Designing an antibody Fv against an ArsR/SmtB family transcription factor

The target, an ArsR/SmtB family transcription factor from Microbacterium: MPGFVPTPLGENVEAAIDILGNRIRVAILGYLQAHGPALRGEIATALGLVPGTVSSQLGVLLDAGVITTDPPAEQIRPGSRVRYVAVPERIDHLYLTLGQALGVTVDR

The starting Fv: VH: QVQLVESGGGLVQPGGSLRLSCAASGLTFEFLYSNWVRQAPGKGLEWVSVISLIGKTNYADSVKGRFTISRHNSKNTLYLEMNSLRPEDTAVYYCARNYNEDNDNDSVWGQGTTVTVSS VL: DIQLTQSPSSLSASVGDRVTITCQASQDIDTYLNWYQQKPGKAPKLLIYDATYLQTGVPSRFSASGSGTDFTFTISSLQPEDIATYYCQHEDYYPGYRWTFGGGTKVEIK

Structure prediction before any mutation:
């Protein structure tokens, strides 16, 4: 028989844990929400991170759709100054998914 | 600190199939993305496939439709399912997995497993 | 698609020599360029990430610079253990994490 395999918590809950369960990703999302769109270098400086670390974490956030770029990815050209932009509705969705899984009542 | 070990390579005829595995051992970090990279005898490195933290995948054009990257639910073991193998798929196959540690961006590689496709 | 052109494809140098390898990207890739070392019969090893940052444990004789399309990798004083093939590598950070490798530069002791 295979070794220990944890029971999944459901696709939406697992995604919320994967994305929000990291200090750097939460810090990046918090920064972008507080300060608006930002360049990679601005995020790195503000958070005390090397640019390569920020780049890899931004990739995770983009892949999850919780941030996007300005200009949009299809419009990026050589020399573009790419800014990263939080997507509040998708961030809210992950947050509320965790709240529901924890049994926390969210009044609107 | 983390070590990757590939397995499942071997000799197979054209049109055949193999499944490669890459197991992580030691101190394990959150792998942000994981790749298969191959190297034909005497040639350079060729990217094959990636799986992201949240399970999205991408493939080199040369293998798309024939190869499938996947991972165990624990995310500790990476797989490459190879179907419709061709002689040009002959290579050493490496897994490479990326993580952050102490504000460092790091990539760890296995030692490779050899796939030979010939009559 | 991004293409990386490394120069030279091979070189021979004496122990103690300064060795320089270049990598040109087909379009602006900012600082999203890494350098790998592959010794014969071994897996590639990451030496430098994000164009200029030395990986932990990599000797200080290794360095790199560049941004945009032109990147340079330098060994300030070649040692016998530096015999290897060196690759530049771009990680297309979005979307999909596609990787591109340069053609490699084989470094030998003459």
């Amino acid at each position: 028989m295979p070794g220990f395999v944890p029971t999944p918590l459901g696709e939406n809950v697992e995604a919320a844990i994967d994305i929000l369960g990291n200090r750097i990703r939460v810090a990046i999302l918090g920064y972008l929400q507080a300060h608006g769109p930002a360049l990679r270098g601005e995020i790195a400086t503000a958070l005390g991170l090397v640019p390569g670390t920020v780049s890899s974490q931004l990739g995770v956030l983009l892949d999850a759709g919780v941030i996007t770029t300005d200009p949009p990815a299809e419009q990026i050209r050589p020399g573009s100054r790419v800014r990263y932009v939080a997507v509040p509705e998708r961030i809210d969705h992950l947050y509320l998914t965790l709240g529901q899984a924890l049994g926390v009542t969210v009044d609107r | 600190q983390v070590q990757l070990v590939e397995s499942g390579g071997g000799l197979v005829q054209p049109g055949g199939s193999l499944r490669l595995s890459c197991a992580a051992s030691g101190l394990t970090f959150e792998f942000l993305y994981s790749n298969w990279v191959r190297q034909a005898p005497g040639k350079g490195l060729e990217w094959v496939s990636v799986i992201s933290l949240i399970g999205k995948t991408n493939y080199a054009d040369s293998v798309k439709g024939r190869f499938t990257i996947s991972r165990h639910n624990s995310k500790n073991t990476l797989y490459l399912e190879m179907n419709s193998l061709r002689p040009e798929d002959t290579a050493v196959y490496y897994c490479a997995r990326n993580y952050n540690e102490d504000n460092d961006n790091d990539s760890v590689w296995g030692q490779g497993t050899t796939v030979t496709v010939s009559s | 698609d991004i293409q990386l052109t490394q120069s030279p494809s091979s070189l021979s140098a004496s122990v103690g020599d300064r060795v320089t390898i270049t990598c040109q990207a087909s379009q602006d890739i900012d600082t999203y360029l890494n350098w790998y070392q592959q010794k014969p019969g071994k897996a590639p090893k990451l030496l430098i990430y994000d164009a200029t940052y030395l990986q932990t444990g990599v000797p200080s004789r290794f360095s790199a610079s560049g941004s945009g399309t032109d990147f340079t990798f330098t060994i300030s004083s070649l040692q016998p253990e530096d015999i290897a093939t060196y690759y530049c590598q771009h990680e297309d950070y979005y979307p999909g994490y596609r990787w591109t490798f340069g053609g490699g530069t084989k470094v030998e002791i003459k």

The site was largely helical, running from polar T53, S55, S56 and Q57 to nonpolar V60, L62 and A64. It also included the charged residues D18, R25, R40 and D63, and loops around V50 and P78. Target residues carry no prefix here, while H: and L: mark the binder's heavy and light chains, each numbered sequentially rather than by an antibody convention.

None of these binders was made or tested; all structures, contacts and outcomes were computed. Each design was built on and compared with the best one so far, called the template. Changes came in pairs, so each outcome belonged to the pair.

1. H:N105Q in CDR-H3 with L:Y32D in CDR-L1 was favored by the calculation. H:N105 had rested on G52, and the longer glutamine reached T53 as well. L:Y32 had only grazed the target, whereas aspartate formed a salt bridge with R40. Elsewhere, H:Y33 gained a hydrogen bond to the S56 backbone, and L:Q27 replaced L:D28 against P78. Added reach and charge pairing may both have helped. This design became the template.

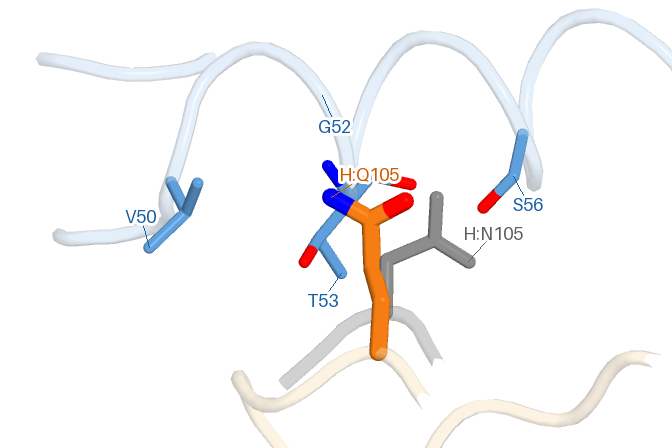
H:N105Q is shown near V50, G52, T53 and S56, with the old side chain gray, the new one orange and target residues blue. Only one of the repeated predictions is pictured each time, with dashes for its possible hydrogen bonds; the text goes by what most predictions agree on, which may be fewer bonds.

2. The framework change L:Y49I with L:Y93S in CDR-L3 was strongly disfavored. L:Y93 had lain against S55, S56 and G59, and L:Y49 had brushed V50; neither replacement held a steady contact. L:Y97 picked up G59 and D63, but CDR-H3 lost hydrogen bonds to S56 and T53. Serine was probably too small to cover a helix face made of small residues.

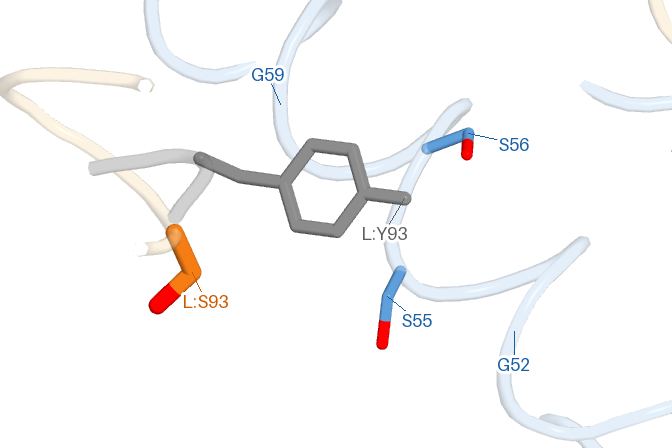
L:Y93S is shown beside G52, S55, S56 and G59.

3. Pairing H:Y33D in CDR-H1 with L:T31P in CDR-L1 gave a strongly disfavored design. H:Y33 had packed against S56 and V60 and hydrogen-bonded to their backbone, while L:T31 had bonded to R40. No reliable binding arrangement emerged, so the new contacts were unknown. Aspartate lacks the ring's broad surface and proline lacks threonine's hydroxyl, and either loss could have mattered.

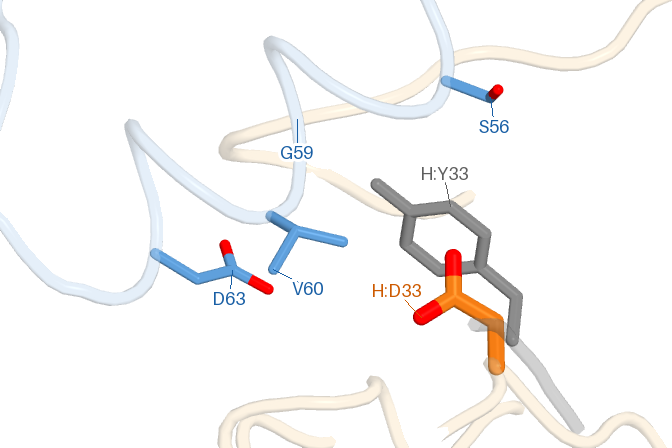
H:Y33D is laid onto the template's pose, near S56, G59, V60 and D63.

4. H:N100G and H:N103H, both in CDR-H3, were heavily disfavored. Glycine gave up the hydrogen bonds from H:N100 to S56 and Q57. Histidine kept the bond from H:N103 to the G48 backbone but lost its hold on L49, V50 and T53. The compact asparagine amides appeared well matched to the polar side chains and exposed backbone here.

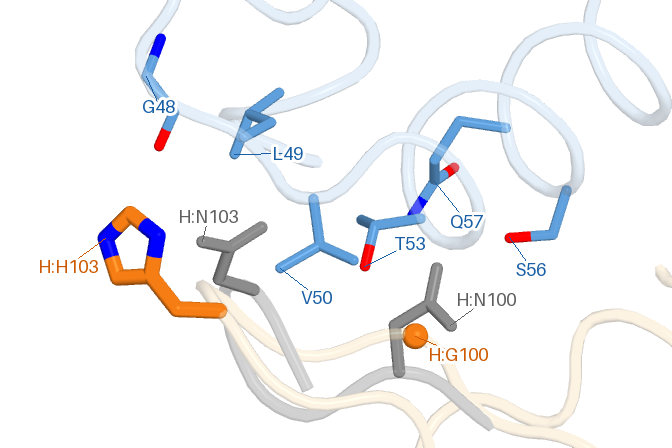
H:N100G and H:N103H appear with G48, L49, V50, T53, S56 and Q57.

5. When H:S52L in CDR-H2 accompanied L:Y94I in CDR-L3, the calculation strongly disfavored the result. H:S52 had hydrogen-bonded to D63, and L:Y94 had covered L62, T69 and A73. The variant could not be placed on the target with confidence. Putting a nonpolar leucine beside a carboxylate and removing an aromatic ring were both plausible causes.

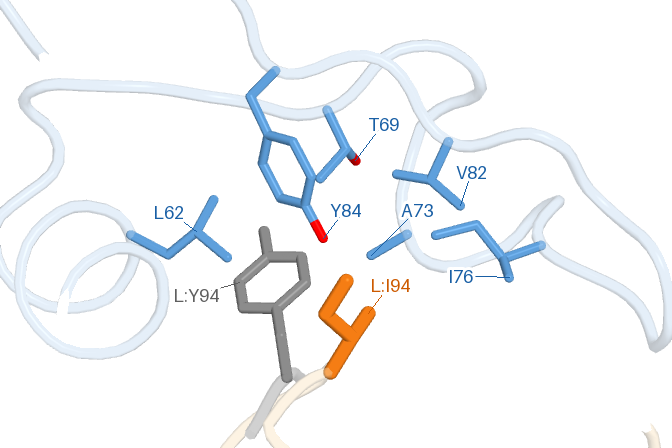
L:Y94I is shown with target residues including L62, T69, A73 and I76.

6. H:N100H in CDR-H3 with L:Y53N in CDR-L2 was disfavored. Histidine still bonded to S56 and leaned on T53 and S56, but the bond to Q57 disappeared, as did the packing of H:Q105 and the backbone bond from H:N103 to T53. L:N53 only skimmed V50, where tyrosine had packed. The histidine ring may have crowded its own loop.

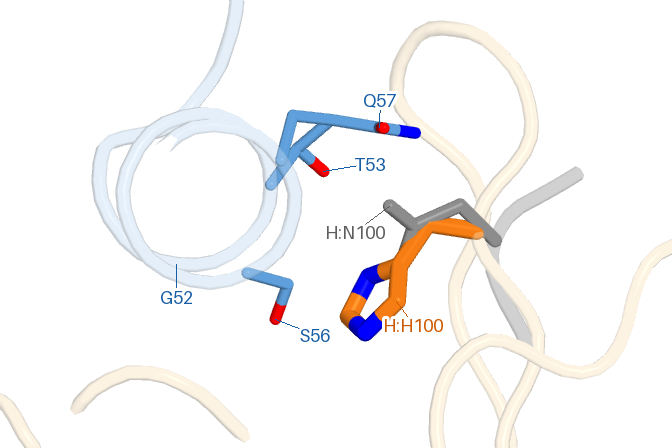
H:N100H is drawn beside G52, T53, S56 and Q57.

7. The design carrying H:E30S in CDR-H1 and L:Y94G in CDR-L3 was disfavored. Serine lost the glutamate's salt bridge to R25 and hydrogen bond to N22, and glycine left L62, T69 and A73 uncovered. Both side chains were shortened with nothing gained elsewhere, which probably explained the result.

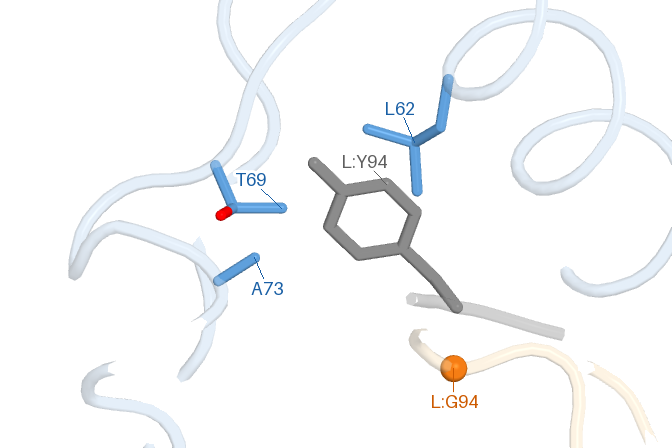
L:Y94G is shown near L62, T69 and A73.

8. H:L53F in CDR-H2 and L:Y93W in CDR-L3 were together disfavored by the calculation. Phenylalanine packed against D18 and V60, which leucine had scarcely reached. Tryptophan kept S55 and S56 but lost G59, and H:N103 lost its bond to G48. A nonpolar ring against charged D18, or a poorer fit of the wider tryptophan, may have outweighed the added packing.

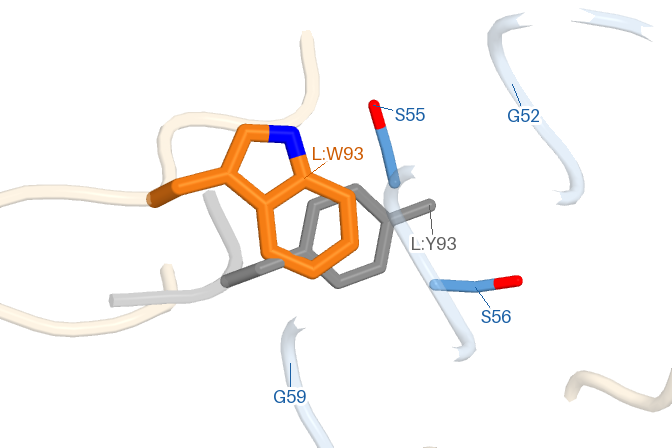
L:Y93W appears alongside G52, S55, S56 and G59.

9. H:Y33D in CDR-H1, this time with H:K56N in CDR-H2, was strongly disfavored. The changes removed the tyrosine lying on S56 and V60 and the lysine resting against D63, and no dependable complex was predicted. A similar outcome with different partners cast suspicion on H:Y33D, which may have put an unwelcome negative charge near V60 and D63.

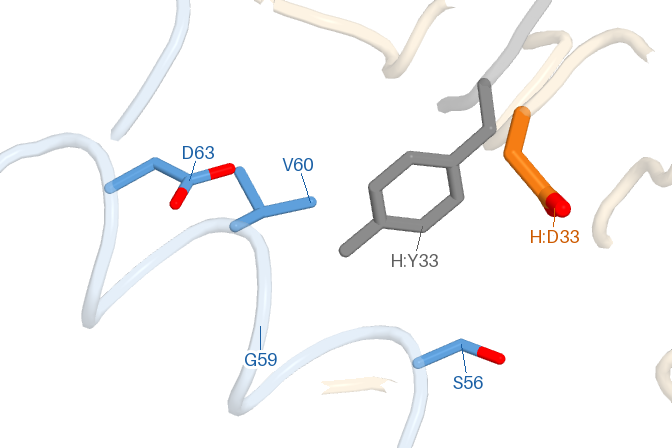
H:Y33D is shown with S56, G59, V60 and D63.

10. Combining H:N103V in CDR-H3 with L:P95T in CDR-L3 was heavily disfavored, and the binding arrangement became uncertain. Valine could not supply the side-chain hydrogen bonds that H:N103 had made to the G48 and V50 backbone. L:P95 had held no lasting contact, although it may have helped to set its loop's shape.

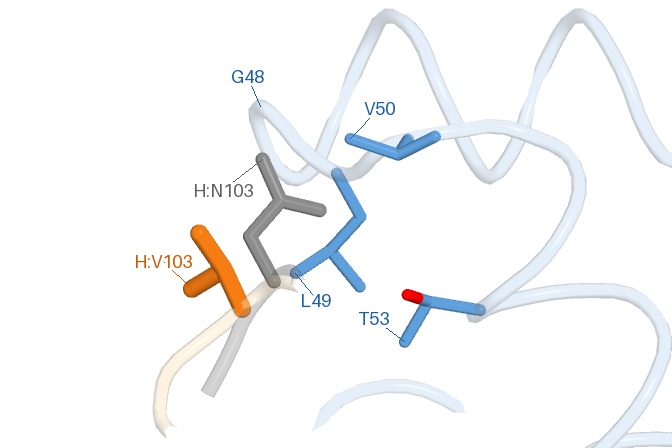
H:N103V is drawn near G48, L49, V50 and T53.

11. H:I54F in CDR-H2 with H:D102G in CDR-H3 was favored. Isoleucine had touched D63 and A64, whereas phenylalanine spanned D18, I19, V60 and A64, a mostly nonpolar patch that plausibly suited a broad ring. Both H:D102 and its replacement made only marginal contact, so any benefit there may have come from charge removal or flexibility. Although H:N103 lost its bond to G48, this design became the template.

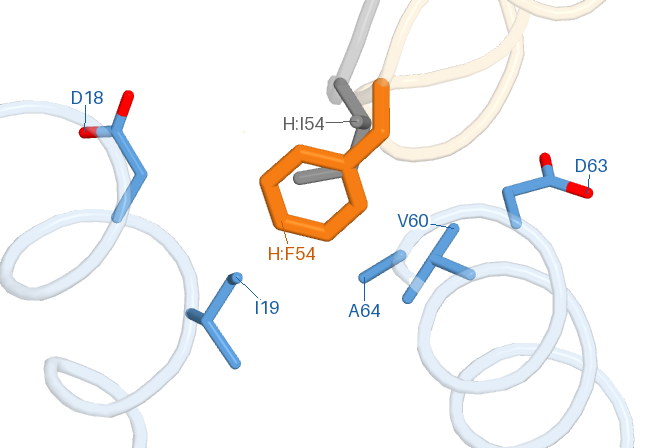
H:I54F is shown among D18, I19, V60, D63 and A64.

12. The reversal H:F54I in CDR-H2, joined by H:Q105K in CDR-H3, was strongly disfavored. Isoleucine returned to D63 and A64, releasing D18, I19 and V60. Lysine lost the glutamine's contacts with G52 and T53, and L:D50 came away from V50. The outcome was consistent with useful roles for both the ring and the neutral amide, without separating them.

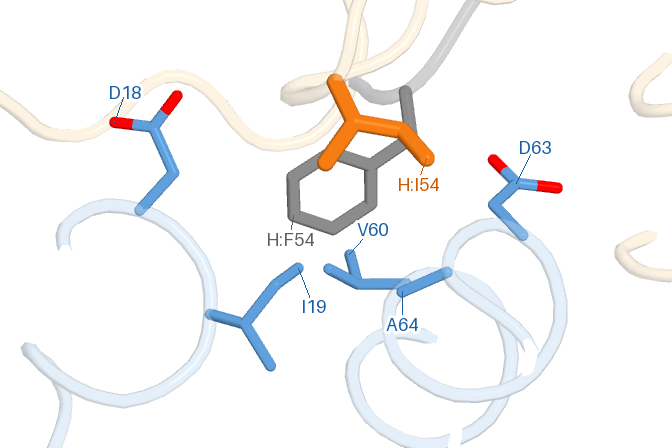
H:F54I appears with D18, I19, V60, D63 and A64.

13. With H:Y33P in CDR-H1 and H:F54Y in CDR-H2, the design was heavily disfavored. Its placement was too uncertain for contacts to be read. Proline, like aspartate earlier, removed the ring that had lain on S56 and V60. The added hydroxyl of H:Y54 might also have suited the patch around I19 poorly, but its share was unknown.

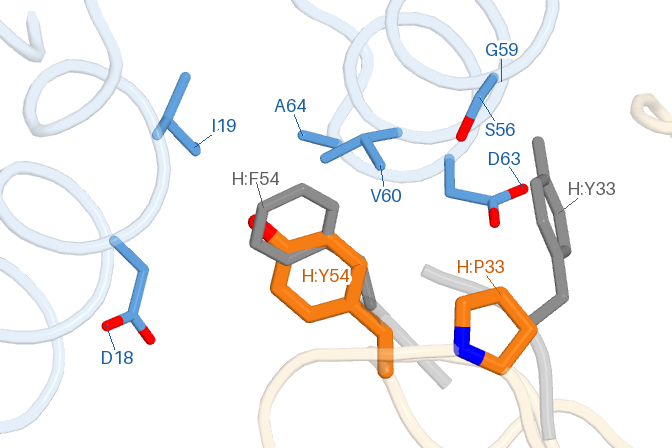
H:Y33P and H:F54Y are shown near D18, I19, S56, V60 and A64.

14. L:Y49F in the framework with L:Y94W in CDR-L3 was neither favored nor disfavored. Phenylalanine brushed V50 just as tyrosine had. Tryptophan kept L62 and exchanged I76 for T69 and A73. Set beside the isoleucine and glycine variants of L:Y94, this suggested a preference for a large aromatic side chain there. The template was kept.

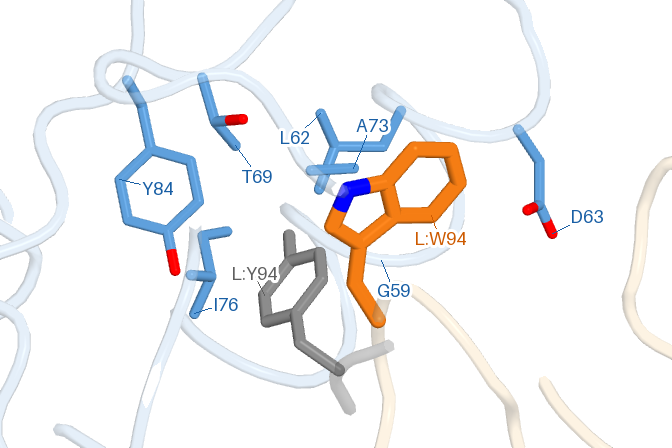
L:Y94W is drawn with target residues including L62, T69, A73 and I76.

15. H:L53N in CDR-H2 plus L:Y93F in CDR-L3 was strongly disfavored. Asparagine lost the leucine's nonpolar contact with V60, while phenylalanine preserved the packing against S55 and S56. The visible loss pointed toward H:L53N, but the contacts did not fully explain so large an effect, and the missing tyrosine hydroxyl could have contributed.

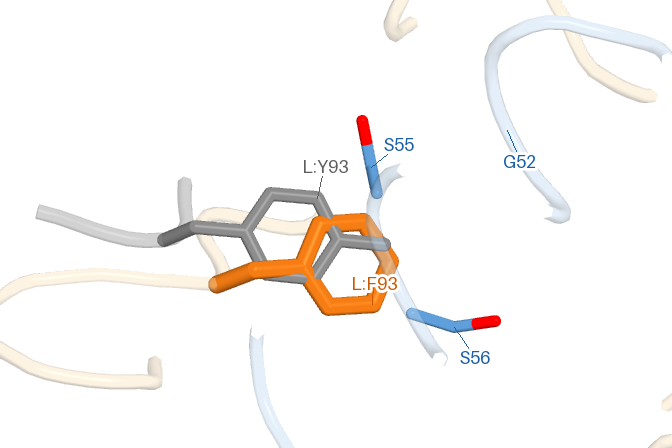
L:Y93F is shown beside G52, S55 and S56.

16. Introducing H:E30L in CDR-H1 and L:Y53L in CDR-L2 gave a design that the calculation strongly disfavored. H:L30 lay against D18 instead of bonding to N22 and R25, while L:L53 kept the contact with V50. H:N100 gained a backbone bond to N22 but lost its bond to S56, and other heavy-chain packing against V60 and T53 lapsed. As with H:E30S, losing the charge partner of R25 was a likely cost.

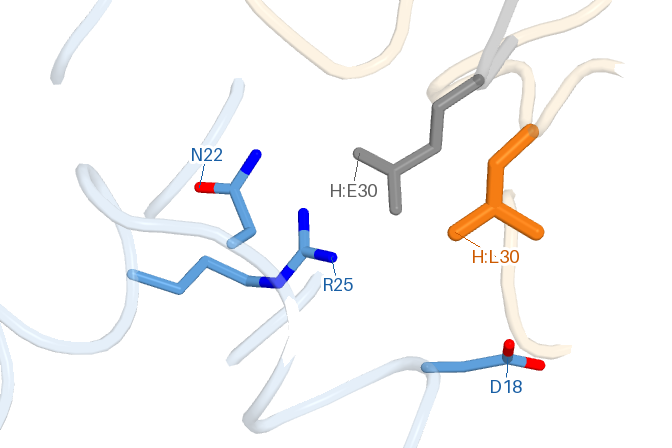
H:E30L appears near D18, N22 and R25.

17. H:D106Y in CDR-H3 with L:D92N in CDR-L3 was favored by the calculation. Neither position contacted the target steadily before or after, and the only gain was L:P95 settling against I76. The contacts thus explained little, though removing the negative charges may have altered loop shape or overall electrostatics. Both changes passed into the template.

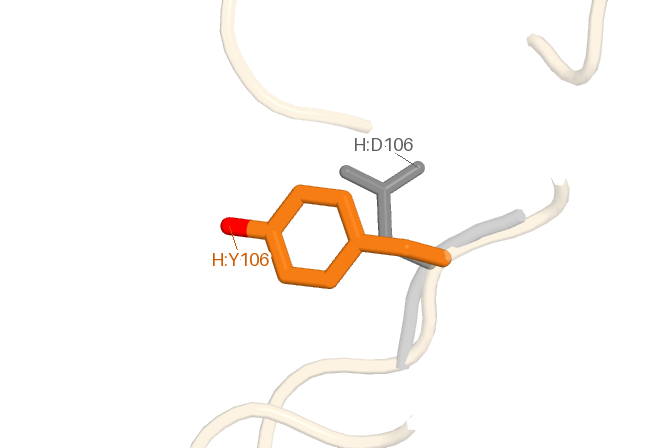
H:D106Y is shown with no target residue close enough to be drawn.

18. L:Q27H and L:T31L, both in CDR-L1, left the calculated outcome about the same. Histidine rested on P78 as glutamine had, and leucine, like threonine in this template, only grazed R40. These peripheral positions seemed to tolerate the substitutions, and the template stayed as it was.

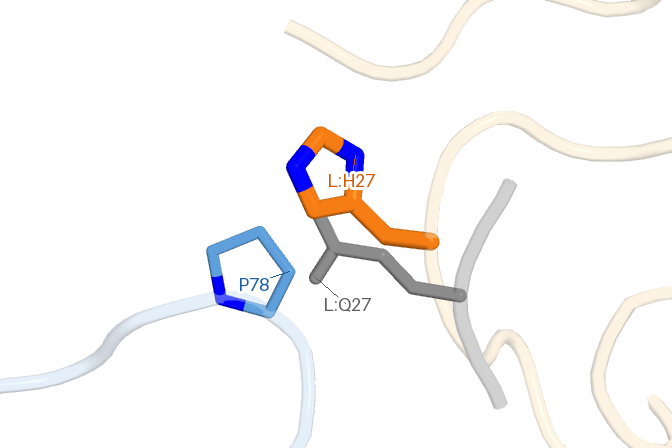
L:Q27H is shown next to P78.

The best design overall was design 17: VH: QVQLVESGGGLVQPGGSLRLSCAASGLTFEFLYSNWVRQAPGKGLEWVSVISLFGKTNYADSVKGRFTISRHNSKNTLYLEMNSLRPEDTAVYYCARNYNEGNDQYSVWGQGTTVTVSS VL: DIQLTQSPSSLSASVGDRVTITCQASQDIDTDLNWYQQKPGKAPKLLIYDATYLQTGVPSRFSASGSGTDFTFTISSLQPEDIATYYCQHENYYPGYRWTFGGGTKVEIK

It carried H:I54F, H:D102G, H:N105Q, H:D106Y, L:Y32D and L:D92N. The calculation strongly favored it over the starting Fv, and its interface was predicted with confidence.

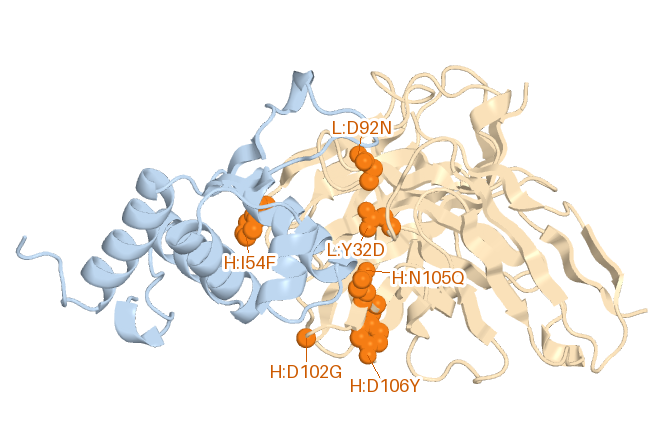
The whole final complex is shown with the target pale blue, the binder pale orange and side chains that differ from the start as orange spheres.

Taken together, the predictions favored aromatic and nonpolar cover for the central helix and its neighbors: H:L32, H:Y33 and H:L53 around V60, H:F54 reaching from I19 to A64, L:Y93 over S55 and S56, and tyrosine or tryptophan at L:94 against L62. In CDR-H3 they favored neutral amides, with H:N100 bonding to S56 and Q57, H:N103 to the V50 backbone, and H:Q105 resting on G52. Charged target residues were best met by complementary partners: H:E30 for R25, L:D30 and L:D32 for R40, H:K75 for D18, and the hydroxyl of H:S52 for D63. Aspartates with little or no target contact, at H:102, H:106 and L:92, were replaced in favored designs.

Within the limits of paired changes, the predictions argued against removing the rings at H:33, H:54, L:93 or L:94, replacing those CDR-H3 amides, or taking the negative charge from H:E30. Bulk alone was not enough: the favored binder set rings against small or nonpolar residues, amides against polar groups and backbone, and acids against arginines.